# Mutating a nanobody against a DUF721 protein

The target is a DUF721 domain-containing protein from Endomicrobiia.

Target sequence: MSWTRSKEIISLLKNRLGLNEDFFAVRKIWEKEIGIDSIEISGYKSGTIFAQTESSAASFELTVRKEEIIKKLNQYIGNSKIKNIKVKIK

Starting nanobody, numbered sequentially along the chain: EVQLVESGGGLVQAGESLRLSCAASGSISNIKTMGWYRQPPGKQREGVAAIIKDDRIVYAESVKGRFAISKANAKNTVYLQMNSLRPEDTAVYYCKVRNRGTGYWGQGTQVTVSS

Predicted complex (target, then binder):
């Protein structure tokens, strides 16, 4: 009973935060292949990558390269699941 | 290796115009992204305008309608026409290009707008 509840709570938290297996795969590819400094990938849910940065310039660069980045990530993943990237300046 | 030469900065009064130029030279194989960034005094660098693939243009909201970016492909040159300048446009302006996945920066040109 409490074992099952703990698993459900952990799964719910992971989904709420966008921290599933697809997120970690996307983050690994991002760090390896995209390389925009000062951008952190904070989640991935429903085809949307969530990113954070302290840099206004990096946010602009991501906006400039958004379509290129989505296409590249989807090629590495081998599908077309990624649809968008949302960036928040923190 | 790509070299960028920026020009056109200076001191102007509010409401006036300036035109910045940035010429790229060196080992150029296909520049698809050219743009301008600026760093106001005491603030972090911010994006201003860029021309990307298929001649699509992106502007920062603060400059839309006042600034116009353009390019001359034969010269590997990008321009920034800055109209209706305001004191808050005071900054060092940097040209940036991407060539073969690598970003290159100019050394910057000072634009100072006095009231």
């Amino acid at each position: 009973m409490s074992w099952t509840r703990s698993k459900e709570i952990i799964s719910l938290l992971k989904n709420r935060l966008g921290l599933n297996e697809d997120f970690f795969a996307v983050r690994k590819i991002w760090e390896k292949e995209i390389g925009i400094d000062s951008i952190e990938i904070s989640g991935y849910k429903s085809g949307t990558i969530f990113a954070q940065t302290e840099s206004s310039a990096a946010s602009f660069e991501l906006t400039v390269r958004k379509e290129e980045i989505i296409k590249k990530l989807n090629q590495y993943i081998g599908n077309s699941k990624i649809k968008n990237i949302k960036v928040k300046i923190k | 290796e790509v070299q960028l030469v920026e020009s056109g900065g200076g001191l102007v009064q509010a409401g006036e115009s300036l035109r910045l130029s940035c010429a790229a030279s060196g080992s150029i194989s296909n520049i698809k992204t050219m743009g301008w960034y600026r760093q106001p005094p005491g603030k972090q660098r911010e994006g201003v305008a860029a021309i990307i693939k298929d001649d699509r243009i992106v502007y920062a909201e603060s400059v839309k309608g006042r600034f116009a970016i353009s390019k001359a492909n034969a010269k590997n040159t990008v321009y920034l026409q800055m109209n209706s300048l305001r004191p808050e446009d005071t900054a060092v302006y940097y040209c940036k290009v991407r060539n073969r996945g690598t970003g290159y920066w100019g050394q910057g040109t000072q634009v100072t707008v006095s009231s």

Every structure and change in binding described here is a computational prediction, not an experimental observation.

(1) The first mutant changes the binder's Ile52 to Val and Val58 to Leu in CDR2, and Arg98 to Leu in CDR3. Ile52 rests on the target's Val64 and Val58 on its Phe60, while Arg98 forms a salt bridge with target Glu61 and lies against Arg65. Carrying these mutations, the nanobody is predicted to be a weaker binder than the start, which remains the working design. No reliable bound pose emerges, so the cause is unclear.

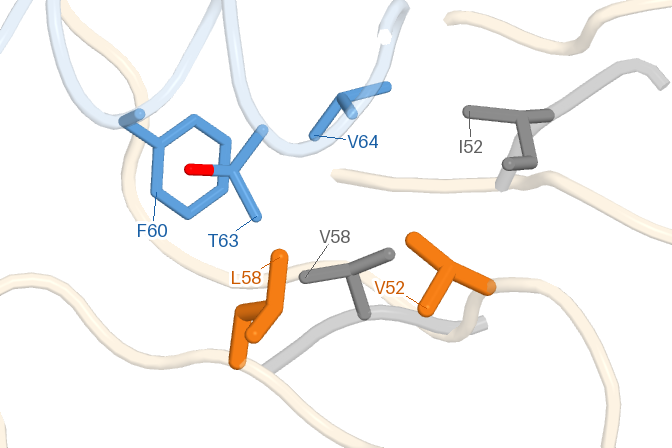
Binder Val58 to Leu and Ile52 to Val beside target Phe60, Thr63 and Val64, with old side chains gray, new ones orange and target residues blue. These views use one predicted model apiece and draw its polar contacts as dashes; the discussion ignores those that don't recur across predictions.

(2) Next come Tyr59 to Phe in CDR2 and Lys96 to Tyr in CDR3. Tyr59 only grazes target Phe60, whereas Lys96 forms a salt bridge with target Glu61. According to the structural model, the pair decreases binding. The mutant cannot be placed with confidence, but losing the charge that pairs with Glu61 is a plausible cost.

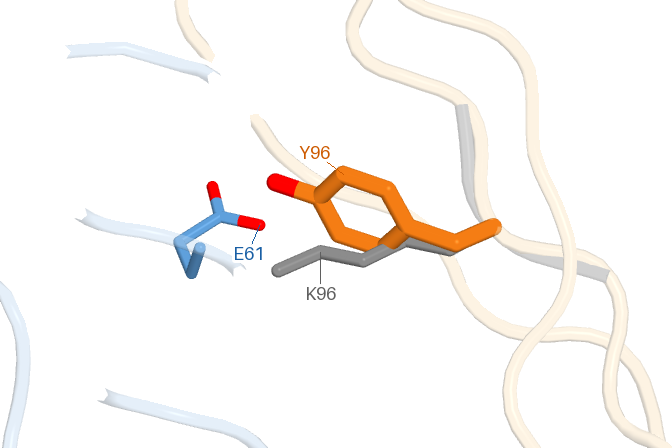
Binder Lys96 to Tyr near target Glu61, with the mutant laid onto the earlier design's pose.

(3) Val58 to Met alters a side chain that sits on target Phe60. The prediction: essentially no change in binding, so Val58 stays. Methionine reaches the target's Thr63 and Val64 instead, and the binder's framework Tyr37 loses its hydrogen bond to target Glu61. The gains and losses may cancel.

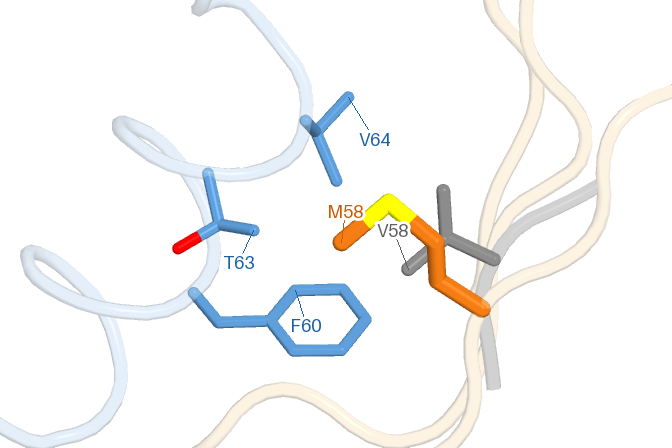
Binder Val58 to Met with target Phe60, Thr63 and Val64.

(4) Ile52 to Leu and Arg98 to Tyr replace, respectively, a contact with target Val64 and a partner of target Glu61 and Arg65. Modelled in complex with the target, this mutant seems a weaker binder. Leu52 still meets Val64, and Tyr98 lies against Val64 and Arg65. That packing may not repay the lost salt bridge, though neither mutation is tested alone.

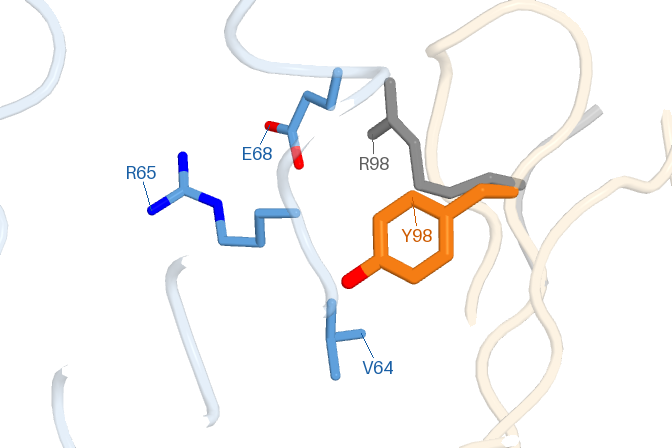
Binder Arg98 to Tyr with target Val64, Arg65 and Glu68, the old binder laid onto the new pose.

(5) Lys32 to Leu changes a CDR1 residue with no lasting target contact. With it, the binder is expected to bind more avidly, and this becomes the working design. Leu32 only brushes target Glu68, so the direct contacts do little to explain the gain.

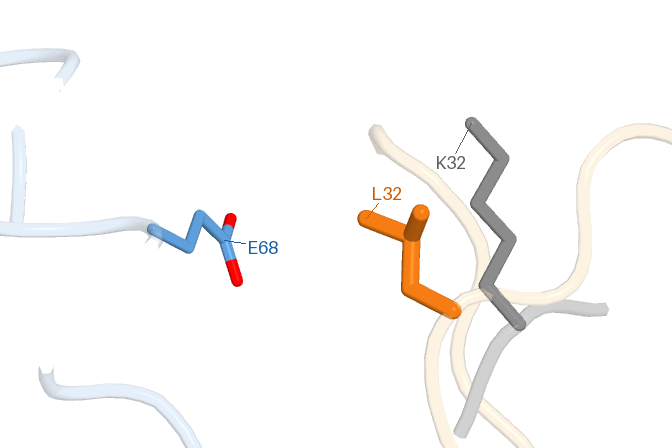
Binder Lys32 to Leu beside target Glu68.

(6) This mutant combines Ala50 to Tyr and Arg56 to His, both in CDR2, with Arg98 to Tyr. In the working design, Ala50 nestles against target Phe60 and Val64, Arg56 skims target Glu67, and Arg98 lies along target Arg65, now pairing with Glu68. Applied together, the mutations strongly disfavor predicted binding. There is no dependable pose, but a tyrosine ring may be too large for alanine's place.

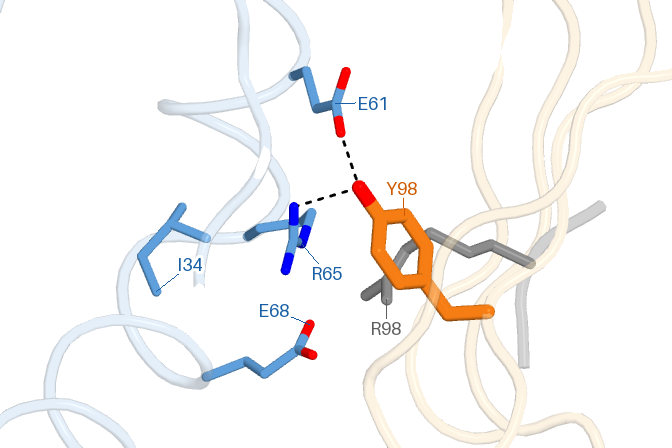
Binder Arg98 to Tyr with target Ile34, Glu61, Arg65 and Glu68.

(7) Ile28 to Leu swaps a CDR1 residue that makes no consistent contact with the target. Carrying it, the nanobody is predicted to bind much as the working design does, and Ile28 is retained. Leu28 stays off the target too, which probably explains the indifference.

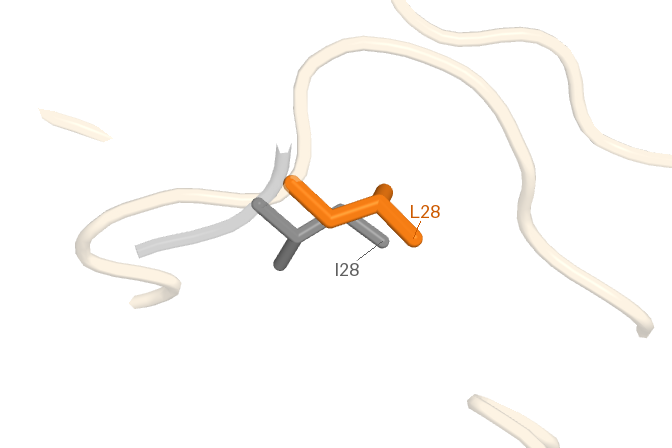
Binder Ile28 to Leu, with no target residue close enough to draw.

(8) Leu32 to Tyr, Ala50 to Leu and Val58 to Met arrive together. Leu32 lightly touches target Glu68, while Ala50 and Val58 both lean on target Phe60 and Val64. According to the model, the combination greatly decreases binding. Tyr32 finds no stable partner, Leu50 extends to target Glu61, and Met58 adds target Thr63. Among other shifts, binder Arg98 loses its packing against Arg65 and its salt bridge to Glu68. The added bulk may force the interface to rearrange.

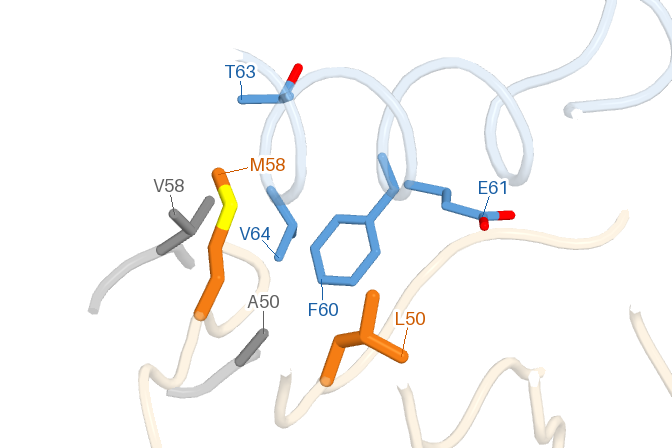
Binder Val58 to Met and Ala50 to Leu with target Phe60, Glu61, Thr63 and Val64.

(9) Here the mutations are Arg56 to Met, Tyr59 to Phe and Arg98 to Gly. Arg56 and Tyr59 make glancing contact with target Glu67 and Phe60 respectively, and Arg98 engages target Arg65 and Glu68. The computed result: a much worse binder. No convincing pose is found, though removing both arginines plausibly weakens attraction to the target's glutamates.

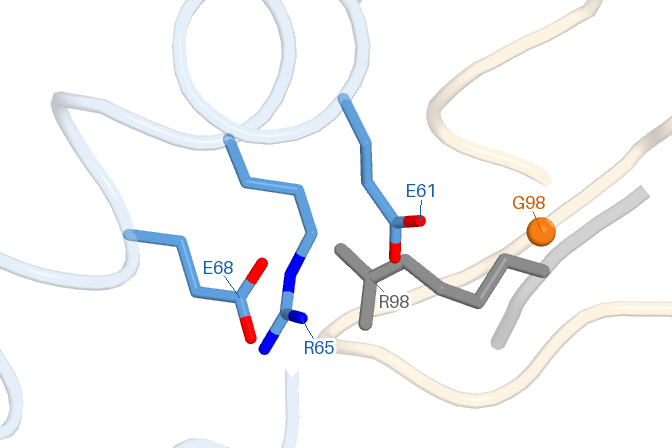
Binder Arg98 to Gly with target Glu61, Arg65 and Glu68.

(10) Leu32 to Lys, Tyr59 to His and Arg98 to Glu alter the light contacts with target Glu68 and Phe60, along with arginine's hold on target Arg65 and Glu68. The modelled mutant appears to be a far weaker binder. It adopts a different pose, with Glu98 against target Ser56 and Ala57 and hydrogen-bonded to the latter's backbone. His59 grazes target Val64, and Lys32 has no steady partner. Reversing a charge near Glu68 may help dislodge the earlier pose.

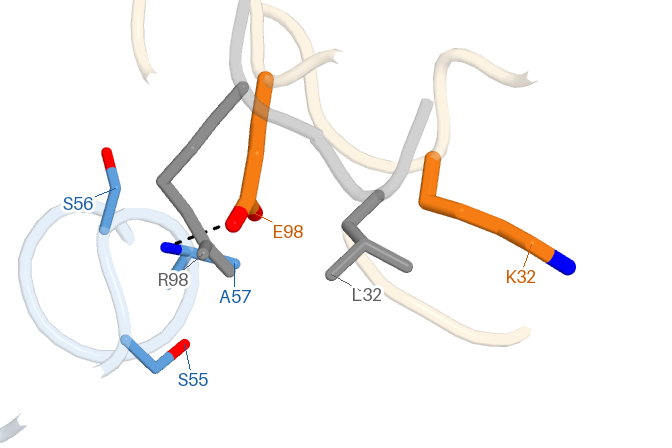
Binder Arg98 to Glu and Leu32 to Lys with target Ser55, Ser56 and Ala57, the old binder laid onto the new pose.

(11) Ile52 to Thr is paired with Arg100 to Pro in CDR3. Ile52 rests on target Val64, and Arg100 has no regular contact. With both mutations, the model suggests, the binder may well bind more avidly, and both join the working design. Thr52 only skims Val64 and Pro100 makes no steady contact. Binder Arg56 gains a hydrogen bond to the Val64 backbone, while framework Gln44 loses one to the backbone of target Ser56. Proline might stiffen the loop, but neither mutation can be credited alone.

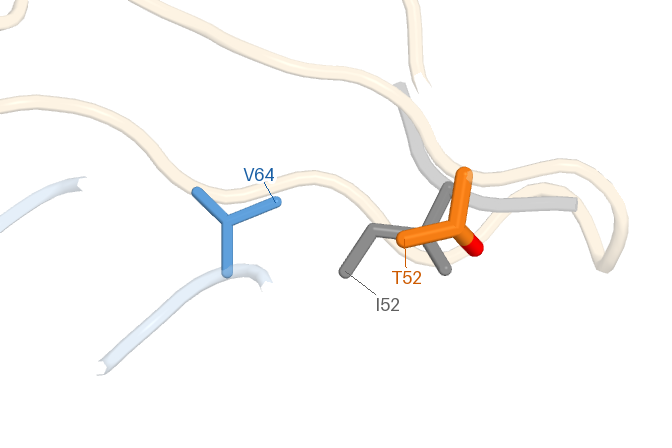
Binder Ile52 to Thr beside target Val64.

(12) Val58 to Phe, Arg98 to Gln and Gly101 to Arg follow. Val58 touches target Phe60 and Val64, Arg98 pairs with target Glu68 but sits beside the positive Arg65, and Gly101 in CDR3 has no settled contact. Applied to the working design, the set favors predicted binding and is carried forward. Phe58 spans target Phe60, Thr63 and Val64, Gln98 keeps the packing against Arg65, and Arg101 finds no partner. Binder Leu32 and Arg45 settle onto target Glu68 and Ala57 respectively, although Arg56 loses its backbone hydrogen bond and Lys96 comes close to Arg65. Broader hydrophobic coverage and less repulsion at position 98 could both contribute.

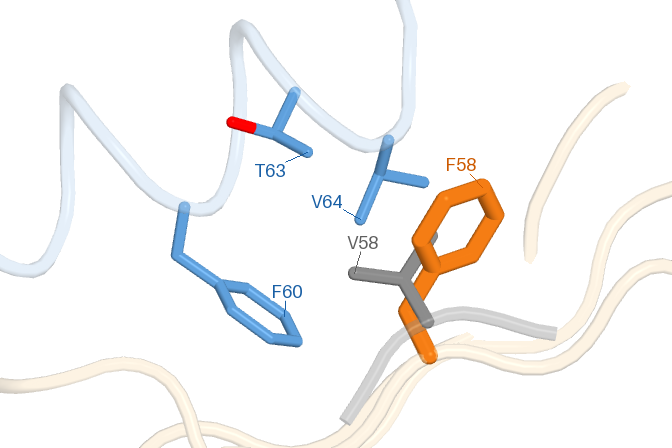
Binder Val58 to Phe with target Phe60, Thr63 and Val64.

(13) Ala50 to Tyr and Phe58 to Arg change residues covering target Phe60 and Val64, while Gln98 to Asp changes the one against target Arg65. Carrying all three, the nanobody is expected to be a much weaker binder than the working design. Its pose is uncertain, but crowding a hydrophobic patch and placing a charge on it are likely penalties.

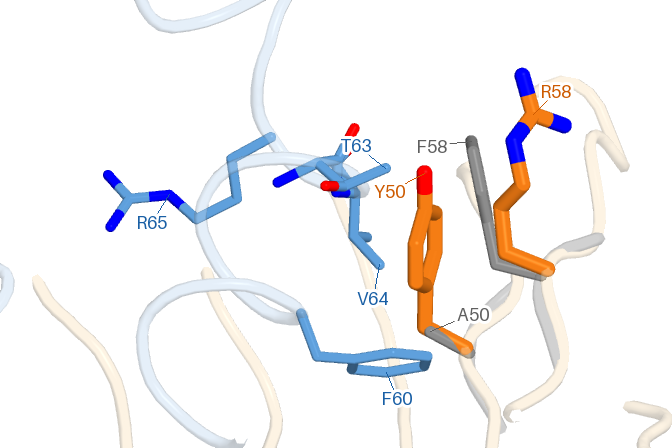
Binder Phe58 to Arg and Ala50 to Tyr with target Phe60, Thr63, Val64 and Arg65, the mutant laid onto the earlier design's pose.

(14) Lys96 to Asn replaces a residue that bridges to target Glu61 while sitting near target Arg65. According to the model, this sharply decreases binding. Asn96 makes no stable contact, and a hydrogen bond from the binder's Pro100 backbone to target Lys72 also disappears. The salt bridge seems to be worth much more than any relief from repulsion by Arg65.

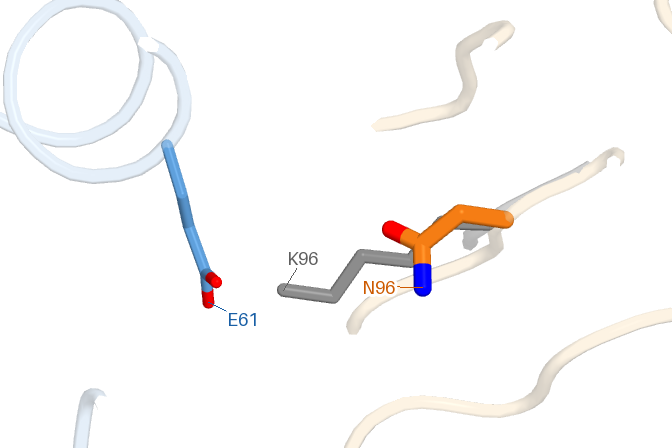
Binder Lys96 to Asn beside target Glu61.

(15) Arg56 to Lys exchanges a residue that now forms a salt bridge with target Glu67. The prediction: about the same binding, so Arg56 stays. Lysine makes the same bridge, suggesting that either positive side chain serves here.

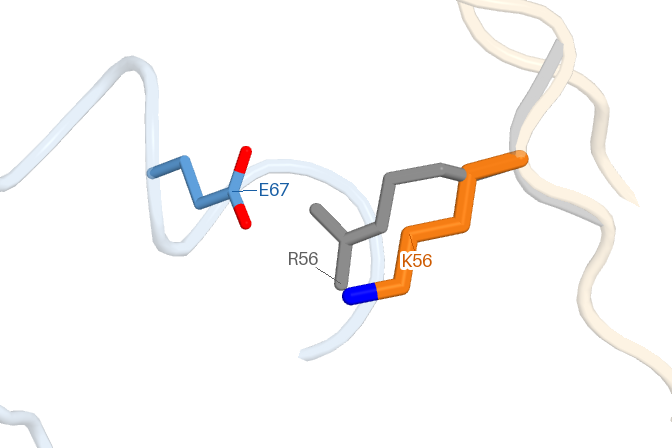
Binder Arg56 to Lys beside target Glu67.

(16) Ala50 to Leu, this time alone, enlarges the side chain facing target Phe60 and Val64. Modelled with the target, the mutant looks a far weaker binder. Leu50 still touches both, but binder Phe58 loses target Phe60 and Thr63, and binder Arg45 loses target Ala57. Alanine's small size probably lets the surrounding residues reach the target, which fits the poor showing of every mutant with Leu or Tyr here.

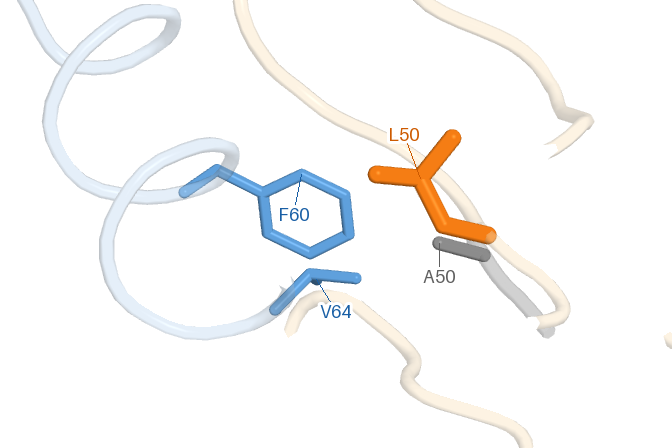
Binder Ala50 to Leu with target Phe60 and Val64.

(17) Arg56 to Asn and Lys96 to Asn replace the partners of target Glu67 and Glu61, while Phe58 to Ile replaces the ring across target Phe60, Thr63 and Val64. Applied to the working design, these mutations heavily disfavor computed binding. Neither asparagine holds a contact, and Ile58 no longer reaches Thr63. Given mutant 14, the change at position 96 could account for much of the drop.

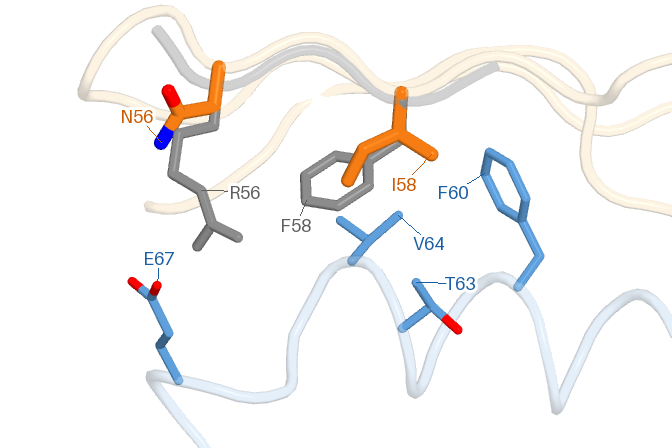
Binder Phe58 to Ile and Arg56 to Asn with target Phe60, Thr63, Val64 and Glu67.

The best design overall is mutant 12, which carries Lys32 to Leu, Ile52 to Thr, Val58 to Phe, Arg98 to Gln, Arg100 to Pro and Gly101 to Arg. It is predicted to bind far better than the start, with moderate confidence in the modelled interface.

Final sequence: EVQLVESGGGLVQAGESLRLSCAASGSISNILTMGWYRQPPGKQREGVAAITKDDRIFYAESVKGRFAISKANAKNTVYLQMNSLRPEDTAVYYCKVQNPRTGYWGQGTQVTVSS

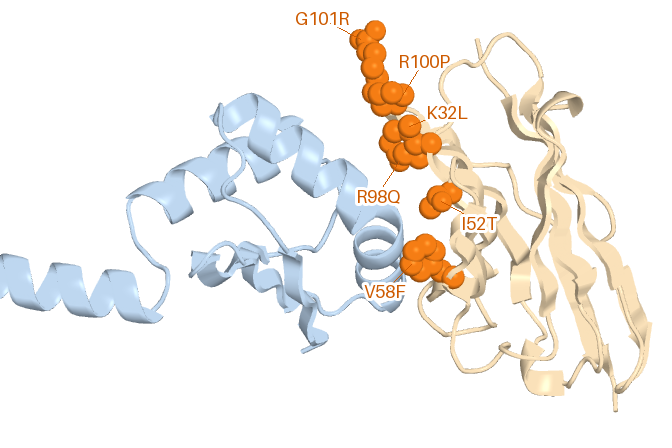
The whole final complex, with the target pale blue, the binder pale orange and side chains that differ from the start as orange spheres.

The predictions favor a binder that fits closely over the target's helical patch of Ala57, Phe60, Thr63 and Val64. That means a small side chain, alanine, at binder position 50, with framework Tyr37 and Arg45 and CDR1 Thr33 packing on the same patch. A broad hydrophobic residue such as Phe suits position 58, though its benefit is never isolated. Around the patch, the predictions favor positive partners for the target's glutamates: above all Lys96 for Glu61, and Arg or Lys at 56 for Glu67.

Leu is preferred to Lys at binder position 32. The best design also has neutral Gln98 against target Arg65 and the Pro100 backbone bonded to target Lys72, though each arrives alongside other mutations. The clearest things to avoid are bulk at position 50 and loss of the lysine at 96. Acidic residues at 98 and a charge at 58 also look unpromising, but that evidence comes only from combined mutations.